Designing a nanobody against a phage late promoter transcription accessory protein

The chemical problem at this site is that nonpolar side chains and charged ones lie close together on the same helices. Covering the former tends to strip water from the latter, and a binder has to balance the two. The target is the late promoter transcription accessory protein from Caudoviricetes, and the binder is a nanobody (VHH). All structures and outcomes here are computed, with nothing measured at the bench.

Target sequence: MILKQLVEISSTLQCSLFEAASIYCEEHDLEQEAFVQILDKHVLDQIRNSAVQDRKVRKCIQEPTATLF

Starting nanobody: QVQLVESGGGMVQPGGSLRLSCAASGFGVDFSEFSWVRRAPGKGPEWVSDILWIFGDTWYADSVKGRFTISRDNAKNTLYLQMNSLKPEDTALYYCARLGFSRRGPSTHWGQGTQVTVSS

Backbone model:
Amino acid sequence: MILKQLVEISSTLQCSLFEAASIYCEEHDLEQEAFVQILDKHVLDQIRNSAVQDRKVRKCIQEPTATLF
Amino acid sequence: QVQLVESGGGMVQPGGSLRLSCAASGFGVDFSEFSWVRRAPGKGPEWVSDILWIFGDTWYADSVKGRFTISRDNAKNTLYLQMNSLKPEDTALYYCARLGFSRRGPSTHWGQGTQVTVSS
Repeated sequence: MILKQLVEISSTLQCSLFEAASIYCEEHDLEQEAFVQILDKHVLDQIRNSAVQDRKVRKCIQEPTATLF
Repeated sequence: QVQLVESGGGMVQPGGSLRLSCAASGFGVDFSEFSWVRRAPGKGPEWVSDILWIFGDTWYADSVKGRFTISRDNAKNTLYLQMNSLKPEDTALYYCARLGFSRRGPSTHWGQGTQVTVSS
């Protein structure tokens, strides 16, 4: 099951499910729209919720000492 | 590798509108977060808006809510910022940014920026 593989990537690399989905797509040479279409809604919701909680770019920019620039 | 090119900046009077574009180059966009960030002269960067490309969720800084709209066109791999009711304090160099992920770790890509100037 794809969710199990995403969880394994997430656990191994200590990254979010959102990051794991990106890695999975790269490793299997999958287009992201095609990948999204083969996942059930509950898996997609878990991936989305992990991304909502981890808006790293926004957090970096909002800190007084952001180093993005 | 994703490359980002902003366009659409210019000079407008207060109350005017502009639409910024950020063309992403590559073999599609992935599970990533896109942002608009602006830098006014002599000031640090200010976050403007975020979008989750795949899911379409959006967020805005309080200073631009109701006036700016972030969007994307998946077919064109292009991010947009529609700016309405522009004010002099919106004058800045506007950048798009992408936070992506690979086994090499997270990476952030920035465009070169496009200048927006709001003055009477």

Numbering runs sequentially along each chain and follows no antibody scheme. At the start, the binder's CDR1 loop sets Phe31 among target Phe18, Ala21, Ser22, Gln32, Phe35, Val36 and Ile47. CDR2 lies along the target helix carrying Arg48 and Arg55, CDR3 reaches target Glu19 and Glu27, and framework residues meet the target's C-terminal end.

Arginine in place of Phe31, in CDR1, ranks worse than the starting design. The ring's nonpolar contacts and the backbone hydrogen bond to target Gln32 disappear, and the binder shifts to a pose where arginine pairs with target Asp29. That salt bridge apparently cannot repay the loss of a well-buried ring.

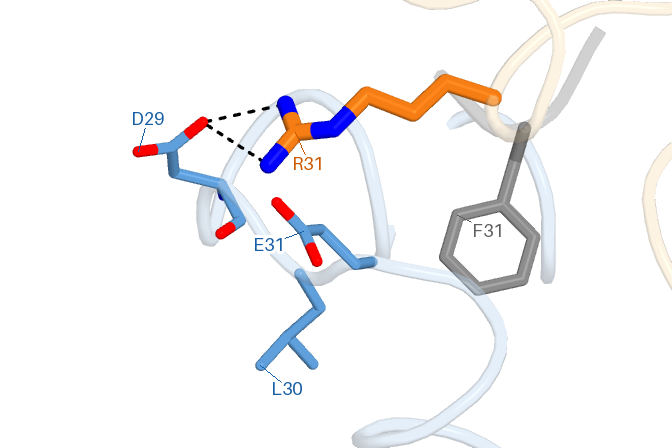
Arginine (orange) in place of Phe31 (gray, from the old binder laid onto the new pose), with target Asp29, Leu30 and Glu31 in blue. Only one of the repeated predictions is pictured each time, with dashes for its possible hydrogen bonds; the text counts only contacts that most of the models share.

A variant with valine in place of Ser32 (CDR1), serine in place of Asp57 (CDR2) and methionine in place of Arg104 (CDR3) is predicted to destabilize the complex. Position 32 only grazes the target and 104 has no lasting contact, while 57 loses its salt bridge to target Arg48. That loss is a plausible cause, though it is not tested alone.

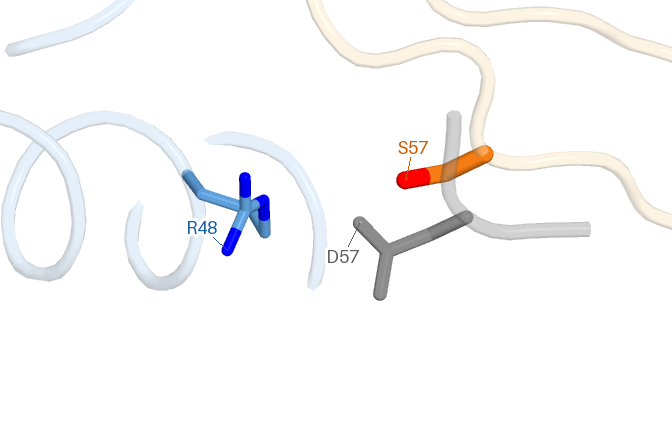
Serine in place of Asp57, with target Arg48.

Tyrosine in place of Val29, in CDR1, leaves the ranking about the same. Valine brushes target Gln32, whereas tyrosine rests against target Glu33, a contact that seems to add little. The starting design stays.

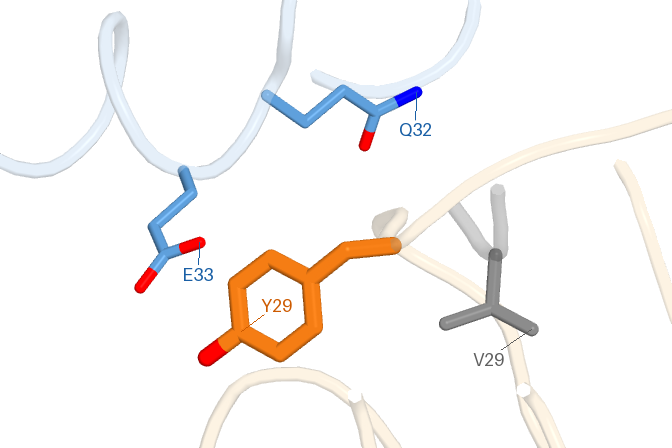
Tyrosine in place of Val29, with target Gln32 and Glu33.

Tyrosine in place of Thr108, in CDR3, is expected to enhance affinity. Threonine has no consistent partner, but the larger ring reaches target Pro64. Aromatic faces pack well against proline, which may explain the gain. This replacement is carried forward.

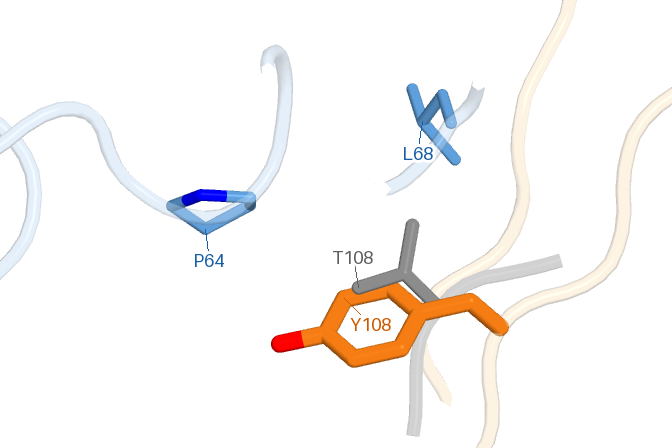
Tyrosine in place of Thr108, with target Pro64 and Leu68.

With glycine in place of Trp59, in CDR2, the variant ranks worse than the best design so far. The indole covers target Val52 and Arg55, while glycine scarcely reaches target Arg55 and Arg58. The missing surface probably matters, and binder Asp30 also loses its backbone hydrogen bond to target Gln32.

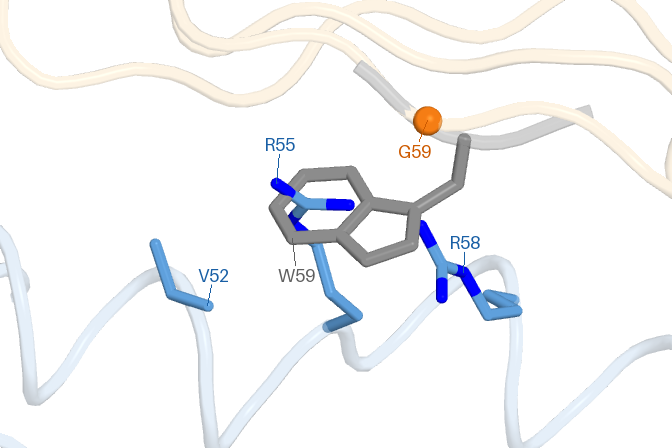
Glycine in place of Trp59, with target Val52, Arg55 and Arg58.

Asparagine in place of Phe101, in CDR3, is expected to reduce affinity. Phenylalanine lies against target Phe18 and Glu19, with a backbone hydrogen bond to target Ser22. Asparagine hydrogen-bonds to target Glu19 and touches Ile23, but gives up Phe18 and Ser22, which looks like a poor exchange.

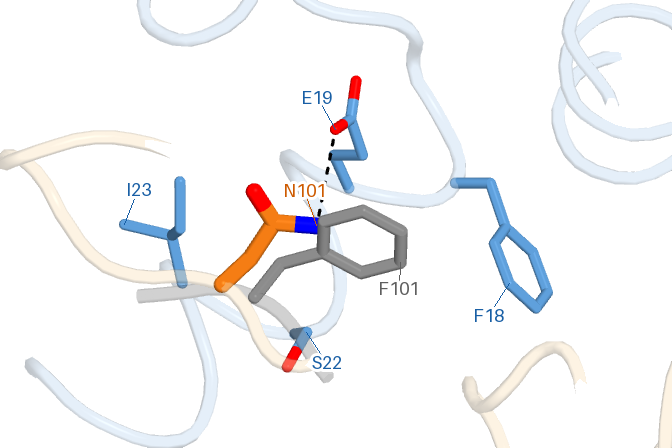
Asparagine in place of Phe101, with target Phe18, Glu19, Ser22 and Ile23.

Leucine in place of Asp30 and phenylalanine in place of Glu33 (both CDR1), with valine in place of Ile54 (CDR2), are together predicted to stabilize the complex. Leucine keeps the backbone hydrogen bond to target Gln32 and adds packing against target Gln32, Glu33 and Val36. Binder position 33 trades a salt bridge with target Arg58 for contact with target Phe18, Ala51, Arg55 and Ile61, while the shorter valine draws back from target Val36. Better nonpolar burial is a likely reason, but no single replacement can claim it. All three are kept.

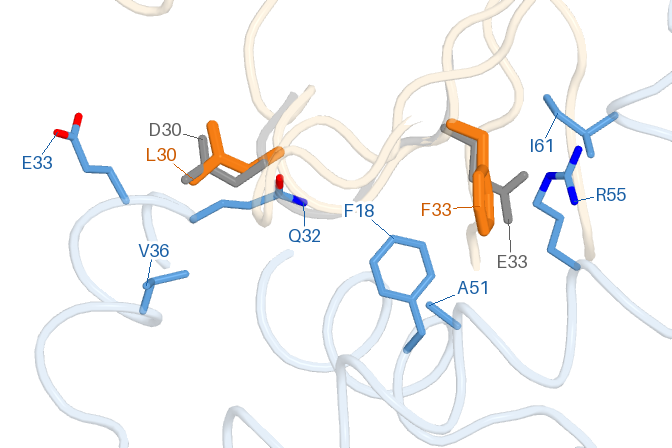
Leucine in place of Asp30 and phenylalanine in place of Glu33, with target Phe18, Gln32, Val36, Ala51 and Arg55.

Aspartate in place of Trp59 ranks far worse. It forms a salt bridge with target Lys59 but uncovers target Val52 and Arg55. As with glycine, this suggests that the position needs a broad side chain, for which a complementary charge is no substitute.

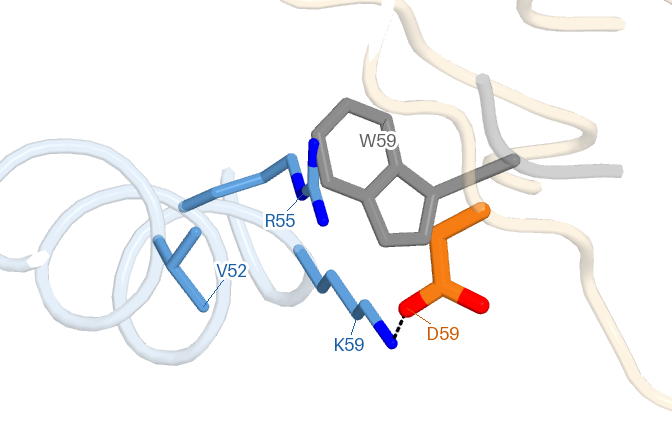
Aspartate in place of Trp59, with target Val52, Arg55 and Lys59.

Predicted affinity hardly moves with methionine in place of Ser35, in CDR1. Serine makes no steady contact and methionine only skims target Pro64, so serine stays.

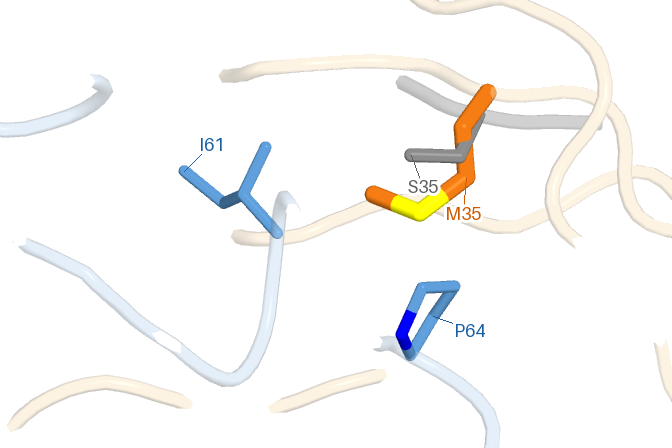
Methionine in place of Ser35, with target Ile61 and Pro64.

Combining arginine in place of Leu52 (CDR2) with tyrosine in place of Phe101 and tryptophan in place of Arg103 (both CDR3) is predicted to destabilize the complex greatly. Arginine keeps target Phe18 and bonds to the backbone of target Arg48, but loses target Ala51. Tyrosine preserves the old contacts, and tryptophan swaps the salt bridge to target Glu27 for wider packing and a backbone hydrogen bond to target Glu26. A charge in nonpolar surroundings or the lost ion pair could be responsible, but the effects cannot be separated.

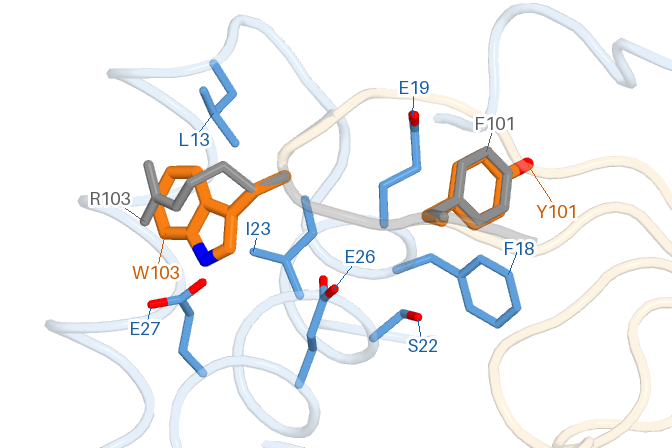
Tyrosine in place of Phe101 and tryptophan in place of Arg103, with target Leu13, Phe18, Glu19, Ile23 and Glu27.

Proline in place of Gly28, in CDR1, ranks better and joins the best design so far. It sits against target Gln32, which glycine hardly reaches, and may also stiffen the loop in a useful shape. Among changes elsewhere, binder Asp50 gains a salt bridge to target Lys59, and binder Leu99 moves from target Ile61 to Arg58.

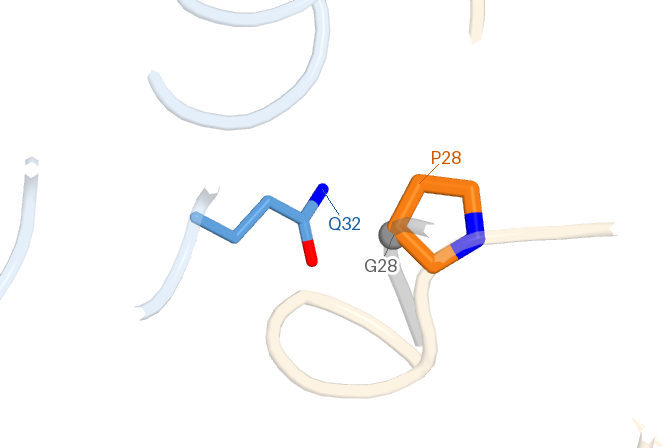
Proline in place of Gly28, with target Gln32.

Phenylalanine in place of Leu30 ranks about level and is not adopted. Both residues touch target Gln32 and Glu33 and make the same backbone hydrogen bond, so the ring appears to offer nothing extra.

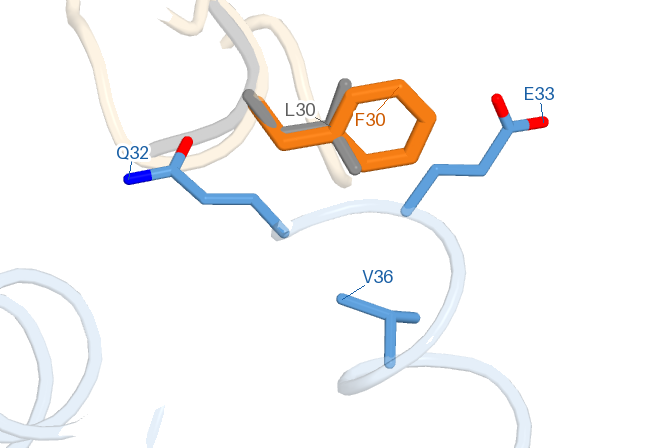
Phenylalanine in place of Leu30, with target Gln32, Glu33 and Val36.

Asparagine in place of Ser102, in CDR3, is expected to leave affinity essentially unchanged. Either side chain makes only glancing contact with target Ile23 and Glu26, and serine is retained.

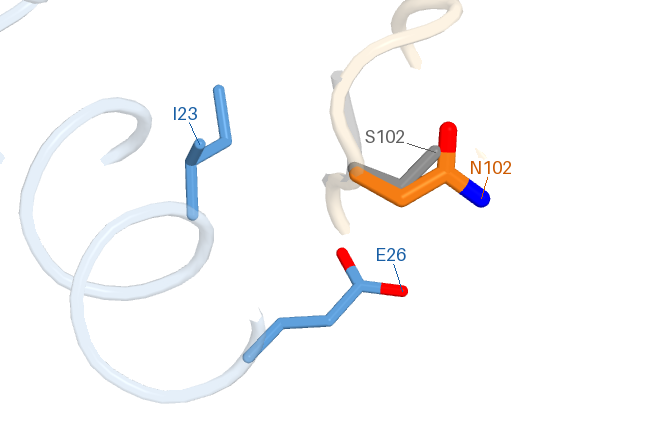
Asparagine in place of Ser102, with target Ile23 and Glu26.

Glutamine in place of Phe33, valine in place of Ser35 and, in CDR2, glutamate in place of Asp50 are expected to reduce affinity sharply. Glutamine holds on to target Phe18 but loses Ala51 and Arg55. Valine finds no steady partner, and glutamate pairs with target Arg55 but no longer with Lys59. Losing the ring is a reasonable suspect, although this variant does not isolate it.

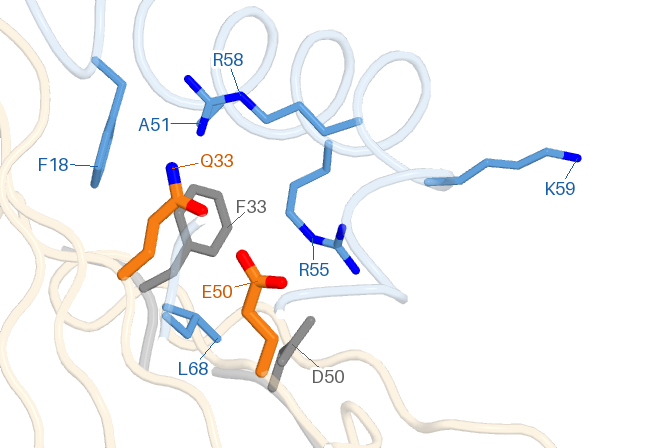
Glutamine in place of Phe33 and glutamate in place of Asp50, with target Phe18, Ala51, Arg55 and Lys59.

A variant carrying glycine in place of Phe33, glutamate in place of Asp50 and tyrosine in place of Trp59 ranks worse. Glycine gives up nearly all the ring's packing, glutamate again misses target Lys59, and tyrosine covers target Arg55 without Val52. Any of these losses may contribute, and the contacts do not explain why the drop is smaller than in the previous variant.

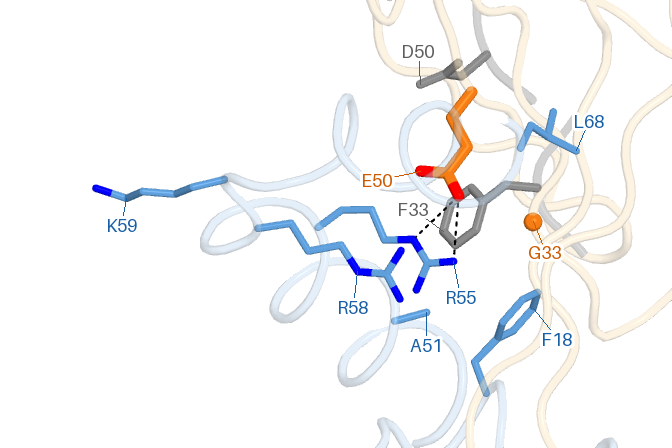
Glycine in place of Phe33 and glutamate in place of Asp50, with target Phe18, Ala51, Arg55 and Lys59.

Tyrosine in place of Phe31 is predicted to destabilize the complex severely. The ring keeps the same neighbors and the backbone still bonds to target Gln32, so its own contacts do not explain the result. The hydroxyl may be costly to bury in this largely nonpolar pocket, and elsewhere binder Asp50 loses target Lys59.

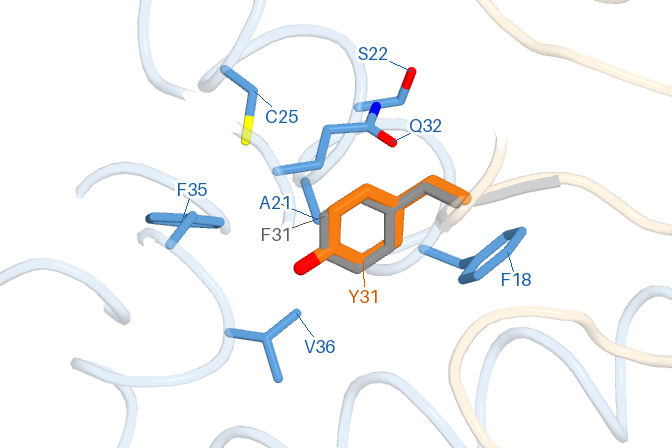
Tyrosine in place of Phe31, with target Phe18, Ala21, Ser22, Cys25, Gln32, Phe35 and Val36.

With glutamine in place of Asp50, the ranking holds about steady. Salt bridges to target Arg55 and Lys59 give way to hydrogen bonds with target Arg55 and the backbone of target Ile61. The charge therefore seems dispensable, though aspartate stays.

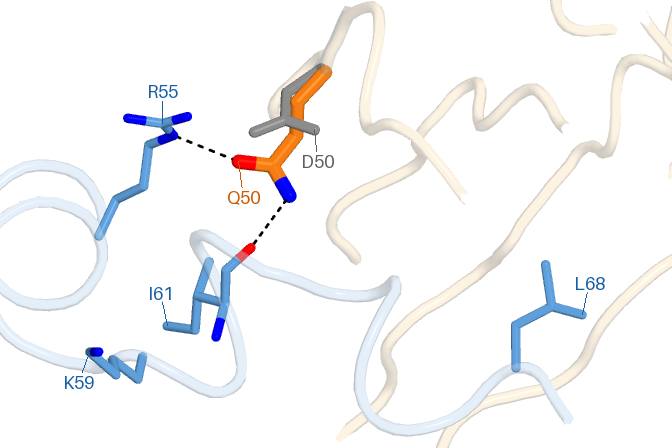
Glutamine in place of Asp50, with target Arg55, Lys59, Ile61 and Leu68.

Aspartate in place of Phe33 ranks far worse. The ring spans target Phe18, Ala51 and Arg55, whereas aspartate just grazes Phe18. This replacement isolates position 33, and suggests that a short, charged side chain suits this patch poorly despite the nearby arginine.

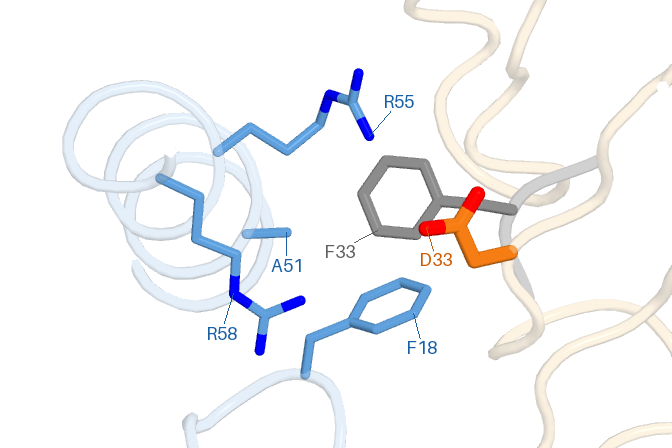
Aspartate in place of Phe33, with target Phe18, Ala51, Arg55 and Arg58.

Tyrosine in place of Pro28 is expected to reduce affinity. It keeps contact with target Gln32 and adds target Glu31, so lost contact is not the explanation. Since proline outranks both glycine and tyrosine, its value may lie in restraining the backbone.

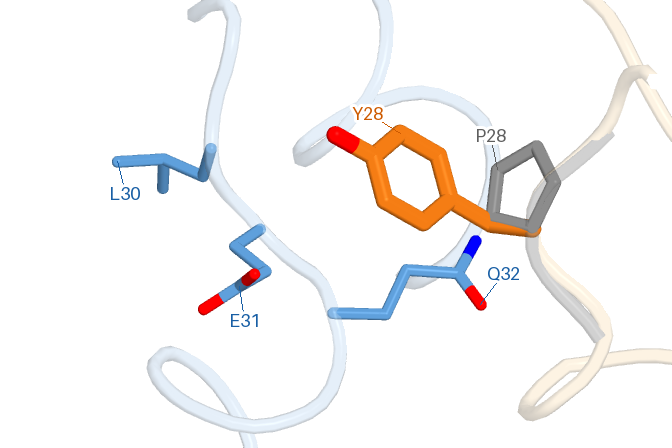
Tyrosine in place of Pro28, with target Leu30, Glu31 and Gln32.

The best design overall carries Pro28, Leu30, Phe33, Val54 and Tyr108. It ranks far better than the start, and its interface is predicted with confidence.

Final nanobody: QVQLVESGGGMVQPGGSLRLSCAASGFPVLFSFFSWVRRAPGKGPEWVSDILWVFGDTWYADSVKGRFTISRDNAKNTLYLQMNSLKPEDTALYYCARLGFSRRGPSYHWGQGTQVTVSS

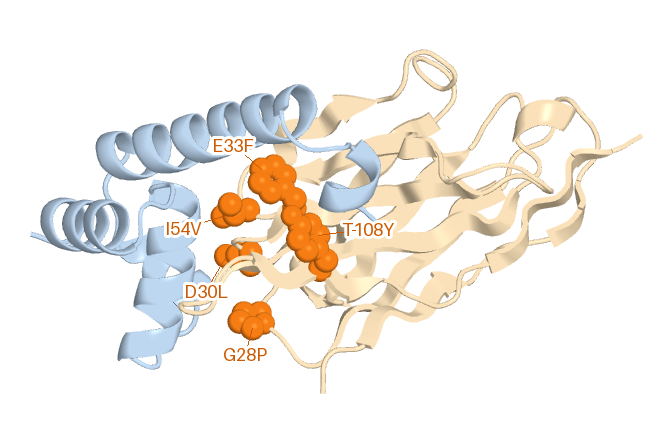
The whole final complex, with the target in pale blue, the binder in pale orange and the side chains that differ from the start as orange spheres.

For this target, the predictions favor a nonpolar cluster around target Phe18, built from binder Phe31, Phe33, Leu52 and Phe101. Phenylalanine is the best residue tried at 31, 33 and 101, and at 31 even an added hydroxyl is heavily penalized. They also favor tryptophan at binder position 59, covering target Val52 and Arg55.

Around that core, they favor proline at binder position 28 and tyrosine at 108, which ends up against target Thr67. Backbone hydrogen bonds to target Gln32 and Ser22 are present in the final model, as are salt bridges from binder Asp57 to target Arg48 and from binder Arg103 to target Glu27. Those bridges look worth keeping, although each residue is replaced only in combination with others. There is more freedom at binder position 30 (leucine or phenylalanine) and 50 (aspartate or glutamine), and the single replacements at 29, 35 and 102 are tolerated.

The main thing to avoid is trading an interface ring for a small, polar or charged side chain. At binder positions 31, 59 and 101, such replacements find a new salt bridge or hydrogen bond and are still predicted to reduce affinity.